Q: The target is the bacterial UPF0102 protein E4H15_07600.

Target sequence: MADARSTGGPSRSANREKGTKGEDLAVACLKKEGYRIIERNYRCRYGEVDIIAMDKKDAVFVEVKGRKSDTFGSPEQAIGPAKQKKISKVALHYLQEEGLGDHNARFDVVAIRFIPQGTRIQLIRNAFDLSV

Starting binder sequence: ESKIRIIMQILRILARAMKKGKSTEEAAEEVEKEAKKQGLDPKLAEKLISILRKQKGSVKKTLDDFLDQ

Here is the predicted structure of the unmutated complex.
Amino acid sequence: MADARSTGGPSRSANREKGTKGEDLAVACLKKEGYRIIERNYRCRYGEVDIIAMDKKDAVFVEVKGRKSDTFGSPEQAIGPAKQKKISKVALHYLQEEGLGDHNARFDVVAIRFIPQGTRIQLIRNAFDLSV
Amino acid sequence: ESKIRIIMQILRILARAMKKGKSTEEAAEEVEKEAKKQGLDPKLAEKLISILRKQKGSVKKTLDDFLDQ
Repeated sequence: MADARSTGGPSRSANREKGTKGEDLAVACLKKEGYRIIERNYRCRYGEVDIIAMDKKDAVFVEVKGRKSDTFGSPEQAIGPAKQKKISKVALHYLQEEGLGDHNARFDVVAIRFIPQGTRIQLIRNAFDLSV
Repeated sequence: ESKIRIIMQILRILARAMKKGKSTEEAAEEVEKEAKKQGLDPKLAEKLISILRKQKGSVKKTLDDFLDQ
């Protein structure tokens, strides 16, 4: 049974922490790299994508992946084939709906690691190719 | 060249041809030429053109049908 006093405080964080904290860090990283943010949490019937941005002439569909400290030598998080397919369909849908078909497009990943020493952020350009 | 760029280029060719009032056959010829030039799988280009014909020249409906597979 939820406490009415805490509905505005700690429970608001569940949705915000799940996507917003890491997403805010990713947006800051992308802006520092010169991207212009167009959309956040874009949804359509084919799925959703965390961030849509422009990098110069490129339309960039960005997924944000967060993870805790990992085993020594672990590789960066990858987007699984099913998710790549969903993001790919969302990208094609978005480009057509917004009239951005004349732009080059690509898929990036912002990998965020939350470790005791601080937060580490890595931008992985061209993380995967279109999967349809 | 990524596959997304090639697919969007094919859709742009289709859209321009339809906007200019070209026949589906004329649009198909342009797409096939570009697909060959870019090294795109001819079966992908054929699939898009086949759907375009079924949708009576609607590029939006063609993409929607393609994505709904």

A: Every structure and outcome here comes from computed predictions, not from measurements.

Q: What does the swap D68E do in the binder's fourth helix?

A: Predicted affinity is about the same, so the starting design stays. D68 forms a salt bridge with target R45 and a hydrogen bond to target Y46, while the longer glutamate only grazes Y46. Losing those bonds costs little, which suggests they are not a major support.

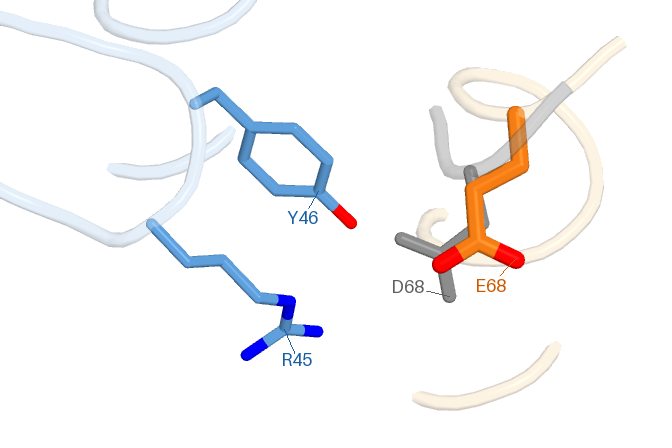
D68E is shown with target R45 and Y46, with the old side chain in gray, the new one in orange and target residues in blue. In every panel, a dashed line is a polar contact in that particular model; the text counts only contacts that most of the models share.

Q: How does the double mutant A15E/Q69E fare?

A: It outperforms the start in silico and becomes the best design so far. In helix 1, E15 brushes target Q96, where alanine has no steady contact. At the binder's tail, residue 69 brushes target K89 before and after. Such faint contacts don't explain the gain, and neither swap can be credited alone.

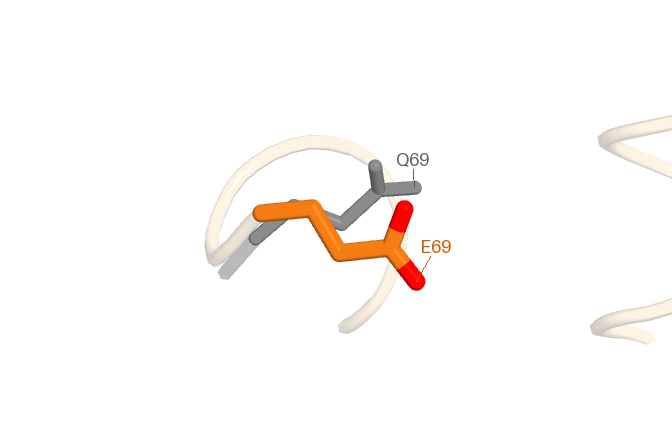
Q69E is shown, with no target residue close enough to draw.

Q: With those two carried forward, what about L11Y in helix 1?

A: Computed binding goes down, so L11 stays. Leucine hardly reaches target Q96, whereas tyrosine rests against it and forms a hydrogen bond. Binder I4 and I7 also gain contacts with target L95 and L130, respectively. The contacts don't account for the loss, and they show that extra interactions need not make a better design.

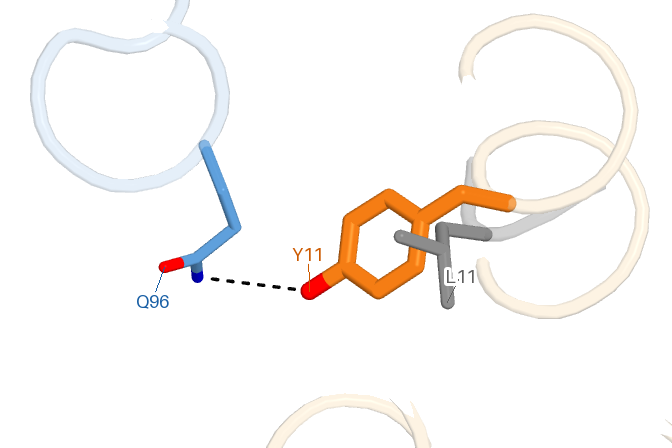
L11Y is shown beside target Q96.

Q: And I4E, in the same helix?

A: Predicted affinity is lower, and the swap is dropped. I4 sits against a nonpolar patch formed by target L92, A105, F107 and L130. Glutamate reaches the same residues, and binder D68 gains a hydrogen bond to target Y46. The likely cost is pulling a charged group out of water and placing it among hydrophobic side chains.

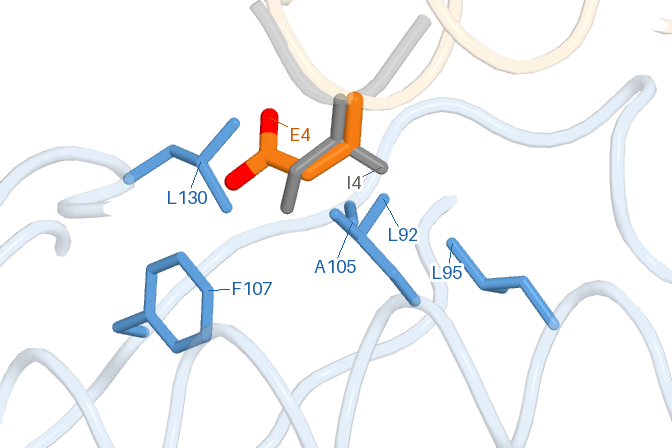
I4E is shown among target L92, L95, A105, F107 and L130.

Q: What happens with E15V/L67S?

A: This mutant underperforms by a wide margin in silico. In the best design so far, L67 of helix 4 nestles against target Y46, K89, L92 and H93, with a backbone hydrogen bond to K89, while E15 only skims target Q96. The mutant cannot be placed reliably on the target. Shrinking leucine to a small polar serine is the likelier cause, though the two swaps are not separated.

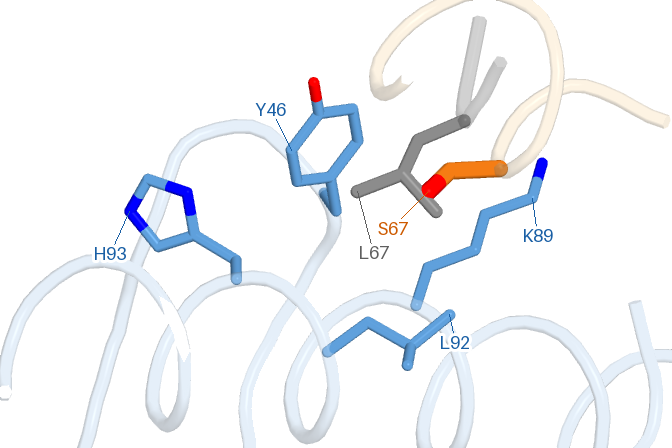
L67S is shown with target Y46, K89, L92 and H93.

Q: What does R12L do in helix 1?

A: Predicted affinity increases, making this the best design so far. Arginine lies against target D102 and forms a salt bridge with it, while leucine makes only glancing contact. Elsewhere, binder L63 gains contact with target L92. The binder may settle better against the target's hydrophobic surface, and the salt bridge appears dispensable.

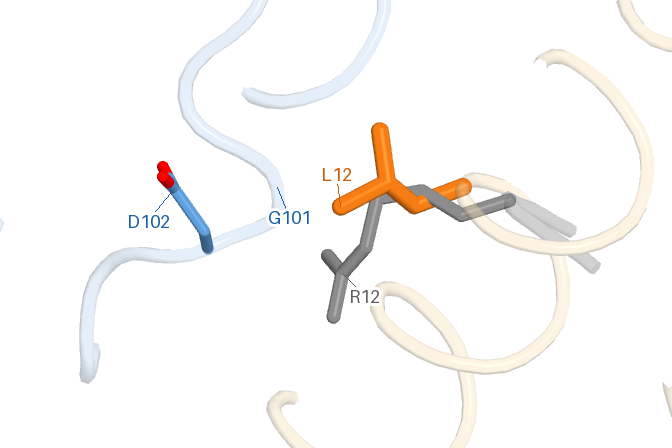
R12L is shown near target G101 and D102.

Q: Keeping L12, how does F66I in helix 4 compare?

A: Computed binding falls sharply, so F66 stays. Its ring leans on target V132, whereas isoleucine holds no steady contact with the target. Binder L67 gains contact with target H93, but that does not compensate. The shorter, branched side chain probably lacks the ring's reach, so being hydrophobic is not enough here.

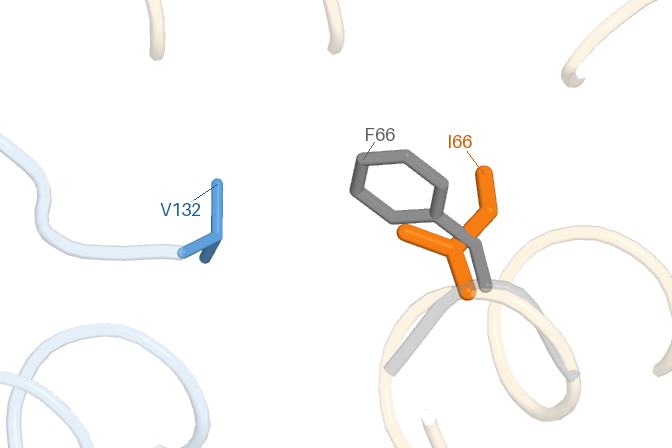
F66I is shown with target V132.

Q: What about M8Y in helix 1?

A: It is expected to reduce affinity greatly and is not kept. M8 fits against target L92, L95, Q96 and G101, and with tyrosine there is no trustworthy bound arrangement. A flexible methionine can presumably follow this surface in a way that a rigid ring with a polar tip cannot.

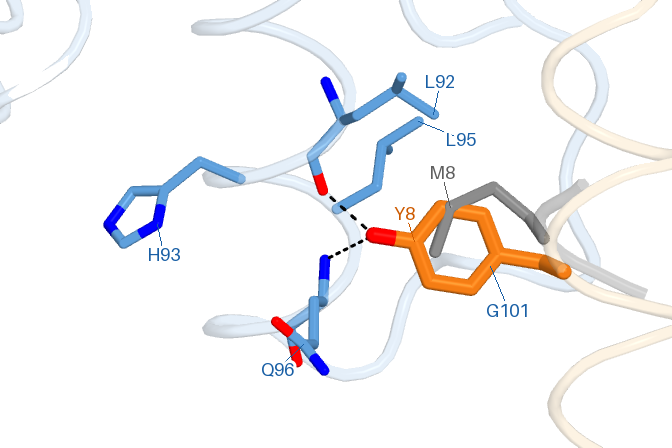
M8Y is shown among target L92, H93, L95, Q96 and G101.

Q: How does L67R fare?

A: Predicted affinity is far lower, so L67 remains. Leucine contacts target Y46, K89 and L92, while the arginine mutant's position on the target is uncertain. A long, positive side chain plausibly suits neither the nonpolar surface nor the nearby target K89 and R45. This single swap shows that position 67 is sensitive in its own right.

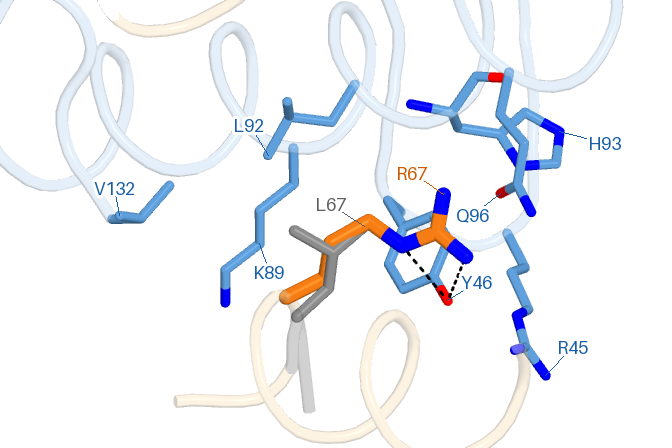
L67R is shown with target R45, Y46, K89, L92, H93, Q96 and V132.

Q: And two phenylalanines, L12F/L63F?

A: The pair underperforms in silico, and both leucines stay. Position 12 loses its light contact with target D102. In helix 4, F63 keeps leucine's contacts with target L92 and Q96 and adds H93. Binder R5 and L67 also gain packing against target N104 and H93, respectively. These contacts don't explain the decline, and either swap could be responsible.

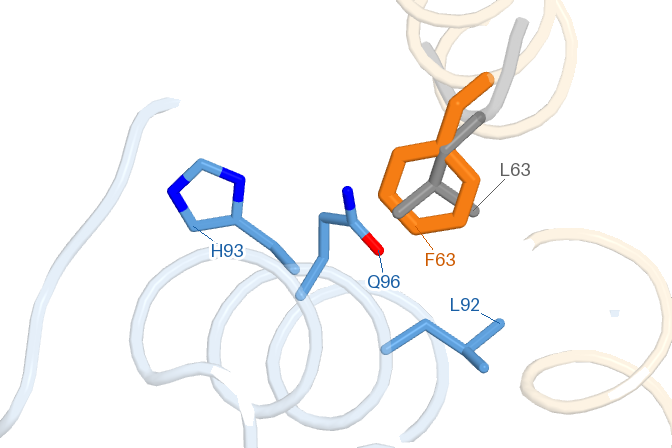
L63F is shown against target L92, H93 and Q96.

Q: What comes of M8Q/L67H?

A: Computed binding drops steeply, and the mutant is set aside. M8 and L67 both lie against target L92 and its surroundings, and no dependable complex emerges once they are replaced. Both new side chains are more polar, which probably weakens hydrophobic packing. That fits the earlier swaps at these positions, although the loss can't be divided between them.

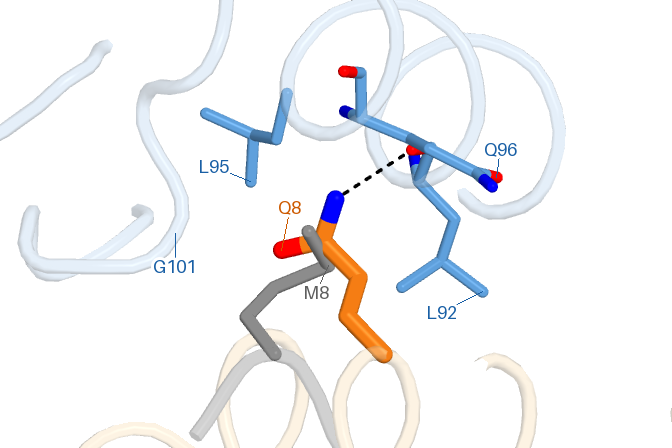
M8Q is shown with target L92, L95, Q96 and G101.

Q: What about lengthening two acids in helix 4 with D64E/D68E?

A: Predicted affinity holds about level, so both aspartates stay. Position 64 trades a hydrogen bond to target Y46 for a faint touch, while position 68 keeps its salt bridge with target R45 this time. This polar region seems to tolerate either length of acidic side chain.

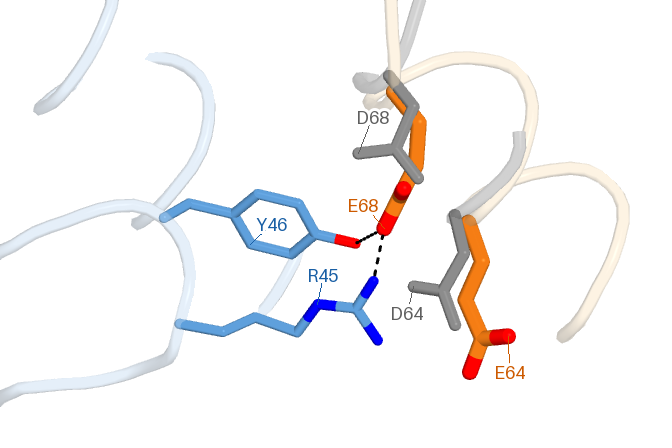
D64E and D68E are shown with target R45 and Y46.

Q: How does the charge reversal R5D in helix 1 turn out?

A: It is expected to enhance affinity, and this mutant becomes the best design so far. Arginine hydrogen-bonds to target N104. Aspartate instead rests against N104 and hydrogen-bonds to the backbone of target A105, in a strand. A short side chain bonding to a fixed backbone group may hold the helix more precisely than a long, mobile one.

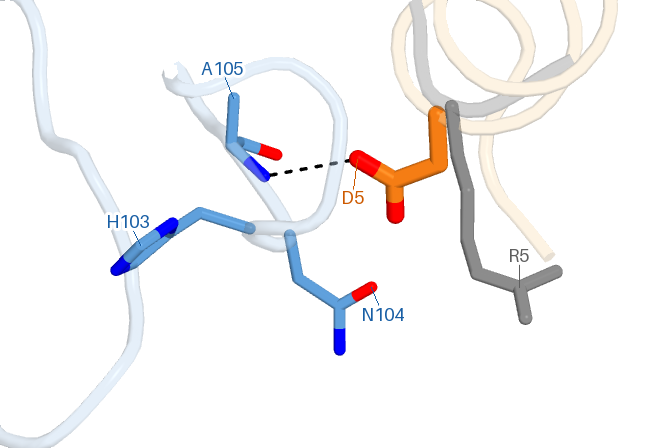
R5D is shown beside target H103, N104 and A105.

Q: With D5 in place, what does I4Q/E15Q do?

A: Predicted affinity decreases greatly, and neither swap is kept. I4 contacts target L92, L95, A105, F107 and L130, while E15 has no steady partner. The mutant has no reliably modelled placement. A polar amide in the hydrophobic patch is the likelier problem, echoing I4E, but E15Q may contribute.

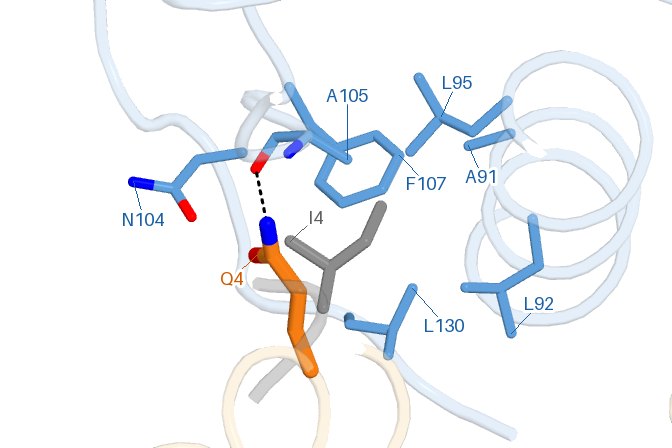
I4Q is shown among target residues including L92, L95, A105, F107 and L130.

Q: And I4M at that same position?

A: Computed binding is essentially unchanged, so I4 stays. Methionine keeps all of isoleucine's partners and also reaches target R106. Taken with the glutamate and glutamine mutants, this suggests that the patch cares more about nonpolar character than exact shape.

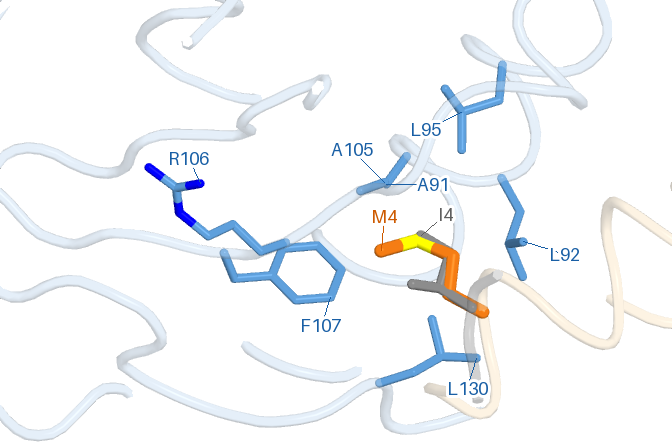
I4M is shown with target A91, L92, L95, A105, R106, F107 and L130.

Q: What happens with L63V/D64L in helix 4?

A: This mutant underperforms heavily in silico and is dropped. The smaller V63 still meets target Q96 but loses L92. In the best design so far, D64 makes a salt bridge with target R45 and a backbone hydrogen bond to Y46, whereas L64 merely grazes those residues and target H93. Binder M8 also loses target Q96. Lost packing and lost polar bonds could both matter.

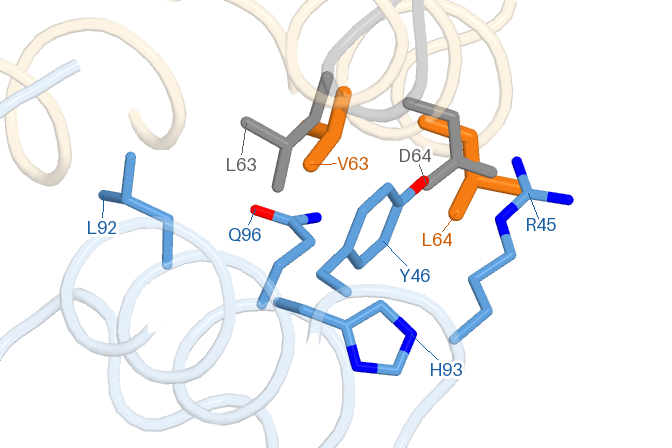
L63V and D64L are shown with target R45, Y46, L92, H93 and Q96.

Q: How does Q9R in helix 1 compare?

A: Computed binding goes up, and R9 joins the best design so far. Neither glutamine nor arginine has a lasting contact with the target, so the contacts leave this gain unexplained.

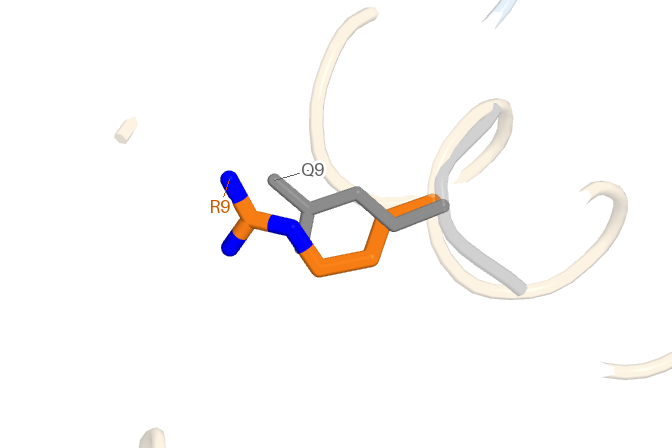
Q9R is shown, with no target residue near enough to draw.

Q: What does Q38E do in helix 2?

A: Predicted affinity stays about the same, and Q38 is retained. Neither side chain steadily engages the target, which is consistent with a neutral swap.

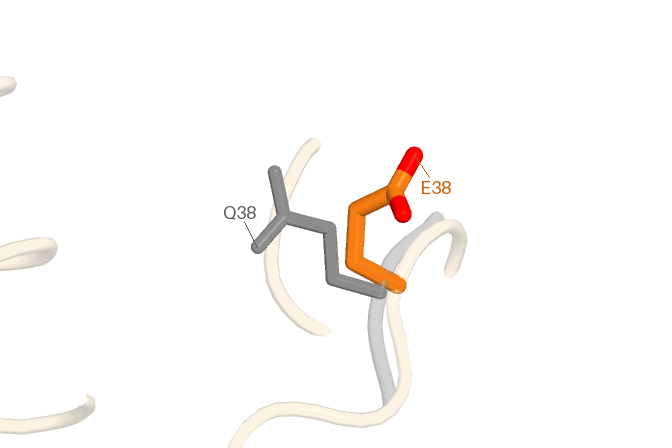
Q38E is shown, with no target residue within drawing range.

Q: Which design is best overall?

A: The one carrying R5D/Q9R/R12L/A15E/Q69E. Its predicted affinity is far higher than the start's, and its interface is modelled with confidence.

Final sequence: ESKIDIIMRILLILERAMKKGKSTEEAAEEVEKEAKKQGLDPKLAEKLISILRKQKGSVKKTLDDFLDE

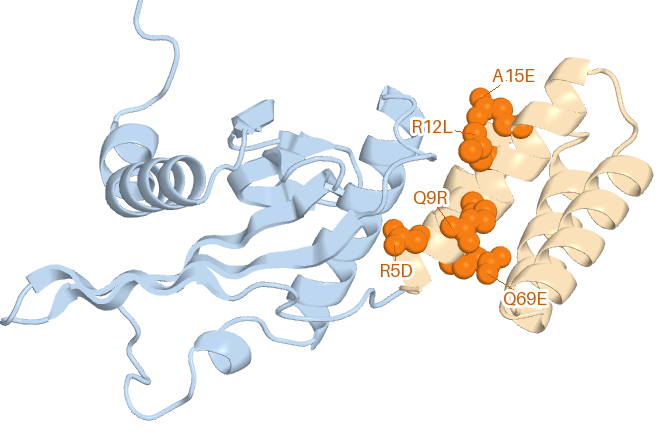
The final complex is shown with the target in pale blue, the binder in pale orange and the side chains that differ from the start as orange spheres.

Q: So what does this target want from a binder?

A: The predictions favor a hydrophobic face, built from binder helices 1 and 4, around target L92. Position 4 takes isoleucine or methionine against target L95, A105, F107 and L130. Position 8 suits a flexible methionine, position 67 a leucine between target Y46, K89 and H93, and position 66 a phenylalanine that reaches target V132. Leucine is also favored at 63, though its alternatives appear only in double mutants.

Around that core, the predictions favor aspartate at binder position 5, bonding to the backbone of target A105, and leucine over arginine at 12. Acids at binder 64 and 68 face target R45 and Y46, and either length is tolerated. Binder R9 and the E15/E69 pair are favored without a clear contact to explain why.

The swaps to avoid put charged or polar side chains at 4, 8 or 67, tyrosine at 8 or 11, or isoleucine at 66. An added hydrogen bond or contact does not by itself mean higher predicted affinity.